# An antibody Fv against a Paenibacillus XRE family regulator

The target was an XRE family transcriptional regulator from Paenibacillus, possibly a single domain of the full protein. Its binding site comprised several helical segments and a short connecting loop, offering both charged groups and uncharged surface.

Target sequence: MTRIQFRLVEARKKNGLTPNQVSEATGIDMRTLSGLEKGVLRPDPEKLSKLAKLYEVSVDWLRGHINNPKTTLSEDEKAAANAITSYDLAAFLEQPFEHNGKPLNREAKKKLYVMAQLLLDQDD

Starting antibody Fv, with heavy-chain and light-chain variable domains: VH: EVQLVESGGGLVQPGGSLRLSCAASGFTVSDYAIHWVRQAPGKGLEWVAAIHLKYRLIYYADSVKGRFTISADTSKNTAYLQMNSLRAEDTAVYYCSRFDNKGALDVWGQGTLVTVSS VL: DIQMTQSPSSLSASVGDRVTITCRASQDIDDELAWYQQKPGKAPKLLIYSATSLQSGVPSRFSGSRSGTDFTLTISSLQPEDFATYYCQQSYTNPLTFGQGTKVEIK

Co-folded model of the target and the binder:
């Protein structure tokens, strides 16, 4: 399980933020932020929520409970990807799918199927 | 592919004004902090100002605070440094640079020379 | 403001020498330090970020290290293209600050 201090540093840097910028944006003082990133301090739920919101990641990801830093799929997108992959490929290619009133050709259906599988398999 | 190009440098009298531009390509200016760093002839690097549009964060060095204004225009993918009440000590090559997602200034422009002289 | 005190201000070395440049922060900055190389008439180039991490495309003869508030840039075997001025820079707090630079010259 990835430790929270490493994910805090990763998320901050991926957003291009200095520690000072995070402190000003969240109200968390510099010493506390440094202690959280070093693993010397344990974040309370309020501080964790502020950092998660700022970094645009889930609290569960920061805690190491999931491998995707945020849900890259909405619930509708997950449902669509699951529905697509519930077919085997041969059966899927026979389905009469359309996009904007245009029938999907065989190659478009193959790409859609592969993309749906890849999106559902995007754990670290 | 990722590139910054400064423009707008020149000769200006003390007390005058000048606007520098920093045109970005290969990335969106609102996604990164853009910094201005200057270097007086024969001297070291001095940080001047920064803007991070996404987080609405703007910072200035004390030496320029109240005289310089940093801004950005997302429609032109360009950052700006408006320099007012210019002094001889503002004479320098001005670089713009991108603060990347590794926490460093990873991309620099070629620099534009500002000379403040009677 | 955090002062970055760089030493030496200049040094002379021969090709093949091991070169060490130090930078001391006036307070703790964690690992929020970068090293830059600048050649005359050119913009600075990033060498090291996060105190010890090598930027893509930078030769492995460059390395960074940290001991508390003391940071070191090492060039393990100096090459002709390494004669330049080197700067450290902290990004822990604003204003961002640079060391005064170290000029590395041919002996």
């Amino acid at each position: 399980m990835t430790r929270i201090q490493f994910r805090l540093v990763e998320a901050r840097k991926k957003n291009g933020l200095t520690p000072n910028q995070v402190s000003e944006a969240t109200g968390i003082d510099m010493r506390t932020l440094s202690g959280l990133e070093k693993g010397v301090l344990r974040p309370d739920p309020e501080k964790l929520s502020k950092l998660a919101k700022l970094y645009e990641v889930s609290v569960d990801w920061l805690r190491g409970h999931i491998n995707n830093p945020k849900t890259t799929l909405s619930e509708d997108e997950k449902a669509a990807a699951n529905a697509i992959t519930s077919y085997d490929l041969a059966a899927f290619l026979e389905q009469p799918f359309e996009h904007n009133g245009k029938p999907l050709n065989r190659e478009a259906k193959k790409k859609l199927y592969v993309m749906a599988q890849l999106l559902l398999d995007q754990d670290d | 592919e990722v590139q910054l190009v400064e423009s707008g440098g020149g000769l200006v009298q003390p007390g005058g004004s000048l606007r520098l531009s920093c045109a970005a390509s290969g990335f969106t200016v609102s996604d990164y902090a853009i910094h201005w760093v200057r270097q007086a002839p024969g001297k070291g690097l001095e940080w001047v100002a920064a803007i991070h549009l996404k987080y609405r964060l703007i910072y200035y060095a004390d030496s320029v605070k109240g005289r310089f204004t940093i801004s950005a225009d997302t429609s032109k993918n360009t950052a700006y440094l408006q320099m007012n009440s210019l002094r001889a000590e503002d004479t320098a090559v001005y670089y713009c640079s991108r603060f990347d997602n590794k926490g460093a200034l990873d991309v620099w422009g070629q620099g534009t020379l500002v000379t403040v002289s009677s | 403001d955090i002062q970055m005190t760089q030493s030496p201000s200049s040094l002379s070395a021969s090709v093949g020498d091991r070169v060490t440049i130090t930078c001391r922060a006036s307070q703790d900055i964690d690992d929020e330090l970068a090293w830059y190389q600048q050649k005359p008439g050119k913009a600075p180039k990033l060498l090291i970020y996060s105190a010890t991490s090598l930027q893509s495309g930078v030769p492995s003869r460059f390395s960074g290290s940290r001991s508390g508030t003391d940071f070191t840039l090492t060039i393990s075997s100096l090459q002709p293209e390494d004669f330049a001025t080197y700067y450290c820079q902290q990004s822990y707090t604003n204003p961002l600050t640079f060391g005064q630079g170290t000029k590395v010259e041919i002996k």

Residues are numbered sequentially along each chain. All structures and binding effects described here were predicted by computation, not measured in a laboratory.

On the target, a basic stretch from R12 to K14 led through N15 into the G16–T18 loop and on to the helix bearing P19, N20, Q21 and E24. M30, S34, E37 and K38 formed the light-chain flank of the site, and L54 and E56 the heavy-chain flank. Each trial modified the incumbent, the best design up to that point, and was compared with it.

## The charged residues around the loop

Trial 1 introduced two heavy-chain mutations, H to S at position 52 and N to E at position 101, and computed binding went down. H52 had hydrogen-bonded to the backbone of target N15, while N101 had rested against target K14. Serine may have been too short to replace the histidine, and a glutamate near target lysines evidently did not rescue the pair. The variant could not be placed reliably on the target, so its contacts were unknown.

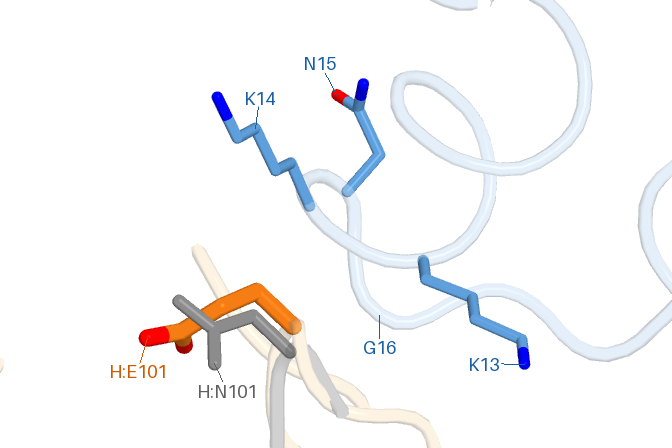
Heavy-chain N to E at position 101 beside target K13, K14, N15 and G16, with the old side chain gray, the new one orange and target residues blue. Throughout, dashed lines are the polar contacts of just the one model drawn; the text goes by what most predictions agree on, which may be fewer bonds.

Trial 2 paired heavy-chain K to N at position 54 with light-chain D to W at position 28. It was predicted to impair binding severely. K54 had formed a hydrogen bond to target N15 and a salt bridge with target E56, and D28 a salt bridge with target K38. No dependable complex emerged, plausibly because neutral replacements removed charge pairing on both flanks.

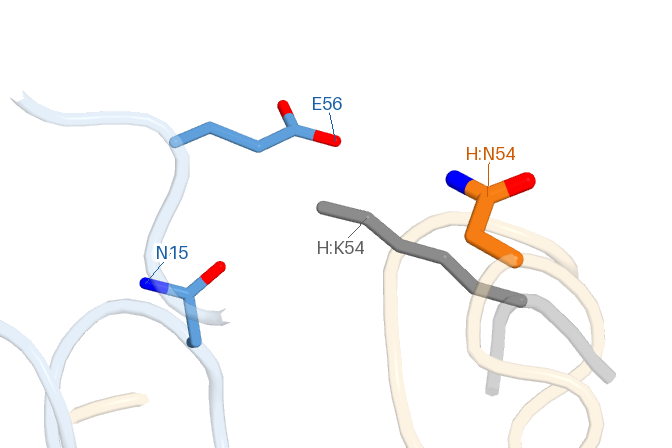
Heavy-chain K to N at position 54, shown with target N15 and E56.

In trial 3, the light chain received E to S at position 32 and Y to N at position 92, and was predicted to bind much more weakly. E32 had formed salt bridges with target R12 and K13 and touched P19, although it lay near the like-charged E37. Y92 had covered target P19 and M30 and shared a backbone hydrogen bond with N20. The new binding mode was uncertain, but these small polar residues could supply neither the charge nor the broad aromatic surface.

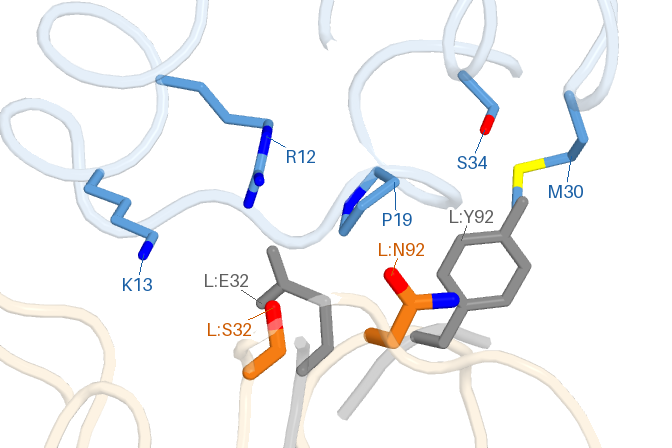
Light-chain Y to N at position 92 and E to S at position 32, with target R12, K13, P19, M30 and S34.

## Heavy-chain CDR3 and the target backbone

Trial 4 changed heavy-chain S to L at position 30 and N to G at position 101. Computed binding went up, and the variant became the incumbent. Position 30 had no steady target contact before or after. At 101, packing against target K14 gave way to a backbone-to-backbone hydrogen bond with K13, and light-chain D30 no longer sat close to the like-charged target E37. Glycine may have let the loop approach more closely, though its effect was not isolated.

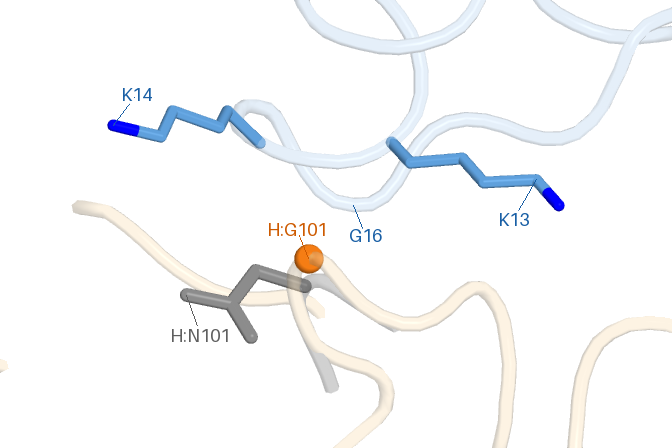
Heavy-chain N to G at position 101, with target K13, K14 and G16.

Heavy-chain F to N at position 99 and light-chain E to T at position 32 made up trial 5, which was predicted to be strongly deleterious. F99 had lain against target G16 and T18, where glycine's lack of a side chain suits a flat ring. Losing that ring along with the E32 salt bridges could explain the decline, although the modelled complex was too uncertain to confirm it.

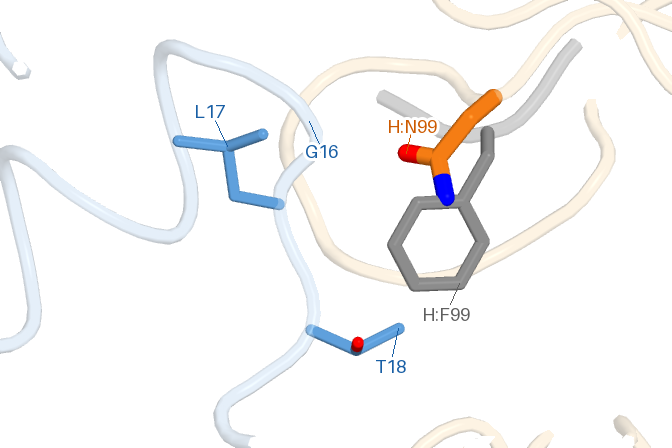
Heavy-chain F to N at position 99, with target G16, L17 and T18.

Trial 6 made heavy-chain G to Y at position 101 and light-chain D to Y at position 28, and computed binding fell sharply. G101 had bonded to the backbone of target K13, whereas D28 only grazed target K38 in this incumbent. No reliable placement was found. Crowding at the close backbone approach of position 101 was one possible cause.

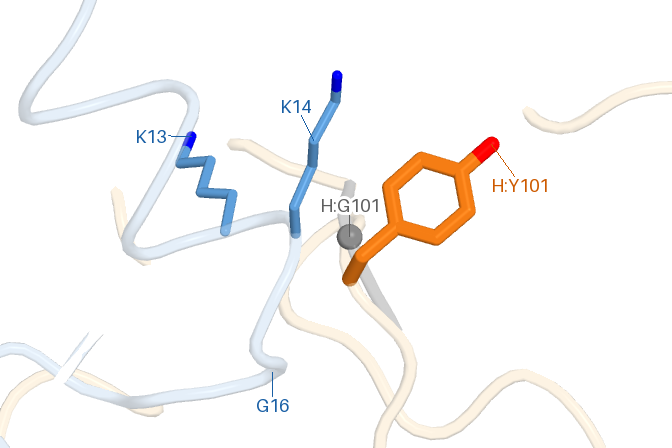
Heavy-chain G to Y at position 101, with target K13, K14 and G16.

## The T18–E24 face and its neighbours

Trial 7 altered light-chain CDR3, with S to G at position 91 and N to E at position 94. The pair was predicted to improve binding and was carried forward. Position 91 only brushed target T18 and P19 in either form. N94 had hydrogen-bonded to target T18 and, through its backbone, to N20; E94 bonded to T18, N20 and Q21 and packed against T18 and Q21. A longer side chain ending in a good hydrogen-bond acceptor probably suited this polar cluster. The gain came despite the loss of the bond between heavy-chain G101 and target K13.

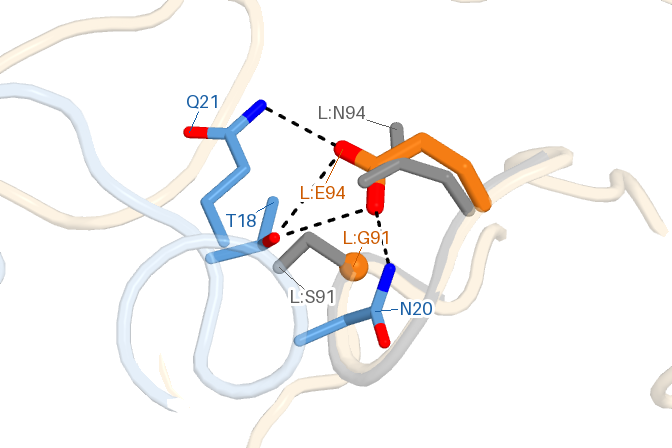
Light-chain N to E at position 94 and S to G at position 91, with target T18, N20 and Q21.

Trial 8 combined heavy-chain Y to R at position 59 with F to S at position 99 and was predicted to be very harmful. Y59 had packed against target Q21 and E24 and hydrogen-bonded to E24. Arginine could in principle pair with that glutamate, but the variant yielded no trustworthy complex. As in trial 5, the loss of the F99 ring over the target loop may have contributed.

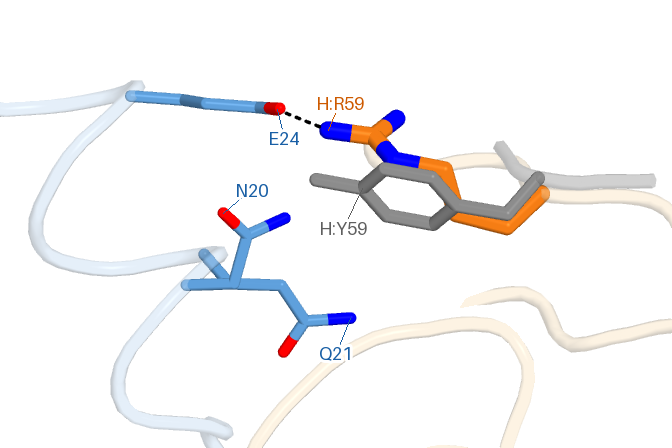
Heavy-chain Y to R at position 59, with target N20, Q21 and E24.

## The basic stretch and the heavy-chain flank

For trial 9, heavy-chain D to H at position 31 accompanied light-chain E to V at position 32. Computed binding dropped steeply, leaving the new contacts unresolved. D31 had only skimmed target N15, so suspicion fell on E32, whose salt bridges with target R12 and K13 valine could not reproduce. Serine, threonine and valine there had all accompanied large losses, although always alongside another mutation.

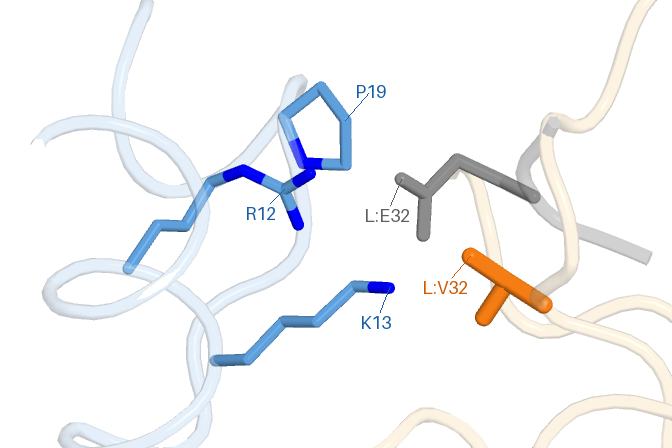
Light-chain E to V at position 32, with target R12, K13 and P19.

Trial 10 made heavy-chain K to N at position 54 and K to Q at position 102, and was predicted to bind more weakly. N54 retained only a faint contact with target E56, losing both the salt bridge and the hydrogen bond to N15. Position 102 remained marginal to target K13, which pointed to position 54 as the likelier cause.

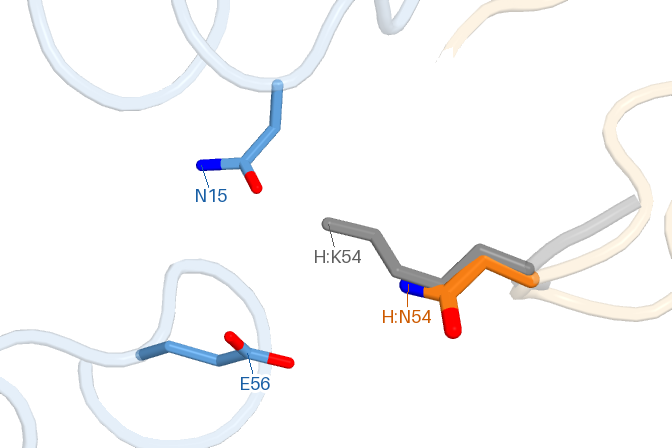
Heavy-chain K to N at position 54, beside target N15 and E56.

Trial 11 introduced heavy-chain A to S at position 33 and A to Y at position 104. These were predicted to be beneficial and entered the incumbent. S33 lightly touched target Q21 as well as G16, which alanine had already grazed, and position 104 stayed without steady target contact. Elsewhere, light-chain T93 gained packing on target M30 and L96 on T18, while heavy-chain K54 lost its hydrogen bond to target N15 and Y55 its packing there. The mutated residues' own contacts did not explain the gain, which may have been indirect.

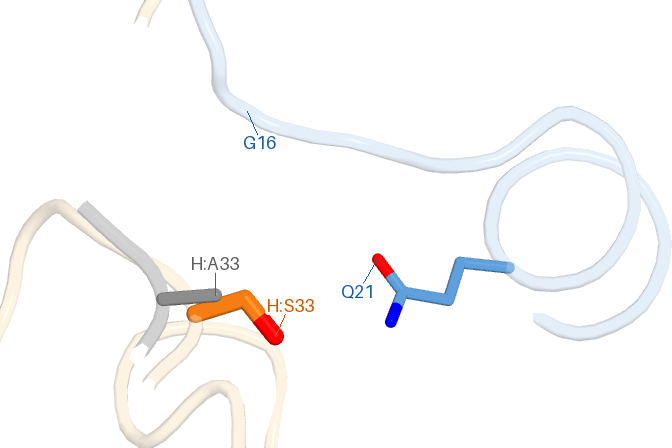
Heavy-chain A to S at position 33, with target G16 and Q21.

## Across the two chains

In trial 12, heavy-chain Y to F at position 55 and light-chain E to Y at position 94 sent computed binding far down. Y55 had packed on target L17 and L54 and hydrogen-bonded to N15 and the L54 backbone. Phenylalanine kept the ring but lacked the hydroxyl, while tyrosine probably fitted poorly where E94 had engaged target T18, N20 and Q21. Without a credible complex, the two effects could not be separated.

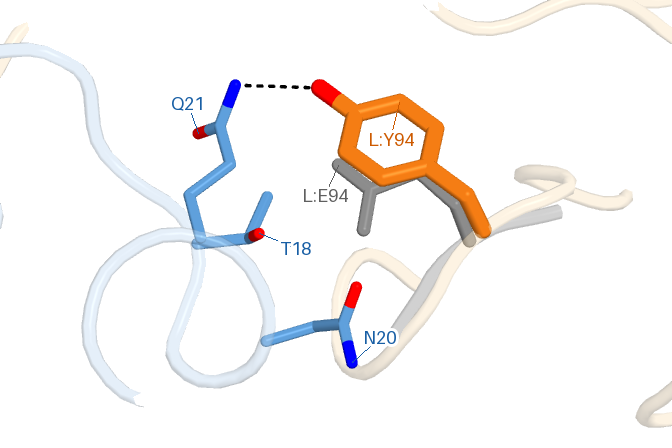
Light-chain E to Y at position 94, with target T18, N20 and Q21.

Trial 13 joined heavy-chain K to A at position 54 with light-chain D to F at position 30, and was predicted to impair binding greatly. A54 lost the salt bridge with target E56. F30 packed on target S34 and K38, but without aspartate's hydrogen bond to the former or salt bridge to the latter. Light-chain D28 also lost its bridge to K38, and light-chain R66 came near that like charge. A new hydrogen bond from light-chain Y92 to target S34 apparently could not offset the lost charge pairing.

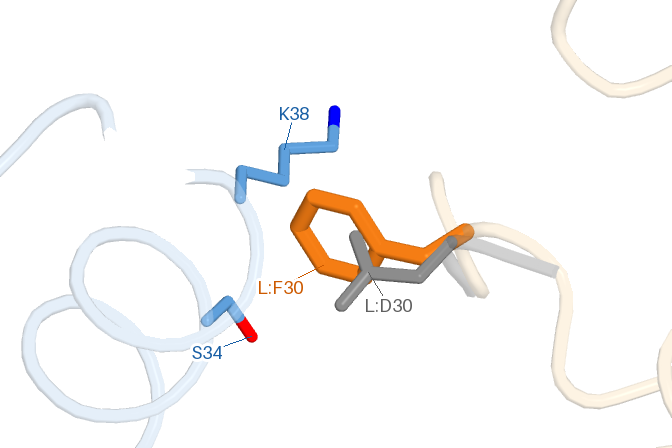
Light-chain D to F at position 30, with target S34 and K38.

Trial 14 changed heavy-chain D to Y at position 100 and K to R at position 102, a combination predicted to be deleterious. Both original residues had touched the target only lightly. Y100 still grazed target K13, and R102 packed on target V9. However, light-chain E32 lost its salt bridge with target K13 and L96 its packing on T18, suggesting that changes at the margin had disturbed more useful contacts.

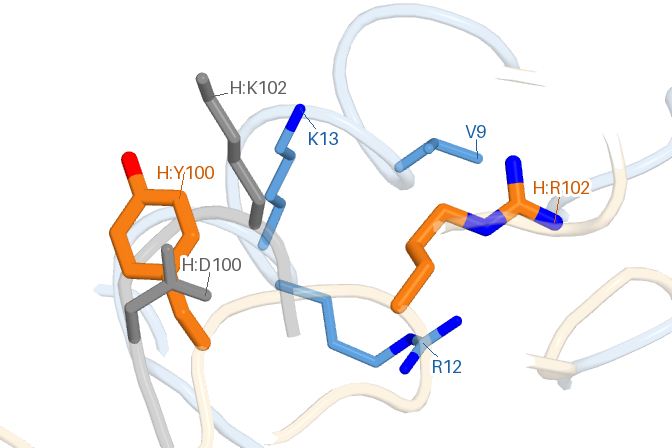
Heavy-chain D to Y at position 100 and K to R at position 102, with target V9, R12 and K13.

## What the target favored

The best design overall came from trial 11, carrying heavy-chain L30, S33, G101 and Y104 and light-chain G91 and E94. It was predicted to bind much more tightly than the starting Fv, with moderate confidence in the modelled interface.

Final sequence: VH: EVQLVESGGGLVQPGGSLRLSCAASGFTVLDYSIHWVRQAPGKGLEWVAAIHLKYRLIYYADSVKGRFTISADTSKNTAYLQMNSLRAEDTAVYYCSRFDGKGYLDVWGQGTLVTVSS VL: DIQMTQSPSSLSASVGDRVTITCRASQDIDDELAWYQQKPGKAPKLLIYSATSLQSGVPSRFSGSRSGTDFTLTISSLQPEDFATYYCQQGYTEPLTFGQGTKVEIK

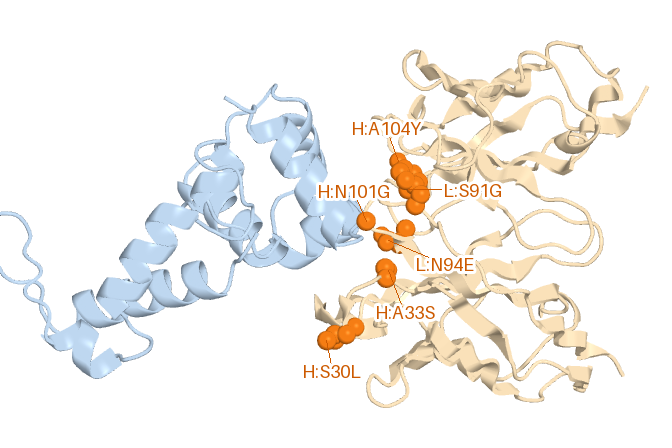
The final complex, with the target pale blue, the binder pale orange and side chains that differ from the start as orange spheres.

Because mutations came in pairs, preferences at single positions remained inferences. The predictions favored complementary charges: light-chain E32 against target R12 and K13, light-chain D28 and D30 against target K38, and heavy-chain K54 against target E56. Light-chain E94 suited the polar cluster of target T18, N20 and Q21.

They also favored keeping aromatic residues: heavy-chain F99 over target G16 and T18, light-chain Y92 over target P19 and M30, and heavy-chain H52, Y55 and Y59, which combined packing with hydrogen bonds around target N15, L17 and E24. Glycine was preferred at heavy-chain position 101, where it finally bonded to the backbone of target K14.

The changes to avoid, by these predictions, were neutralizing the salt-bridging residues, stripping the contacting aromatics of their rings or polar groups, and placing bulky rings at heavy-chain position 101 or light-chain position 94.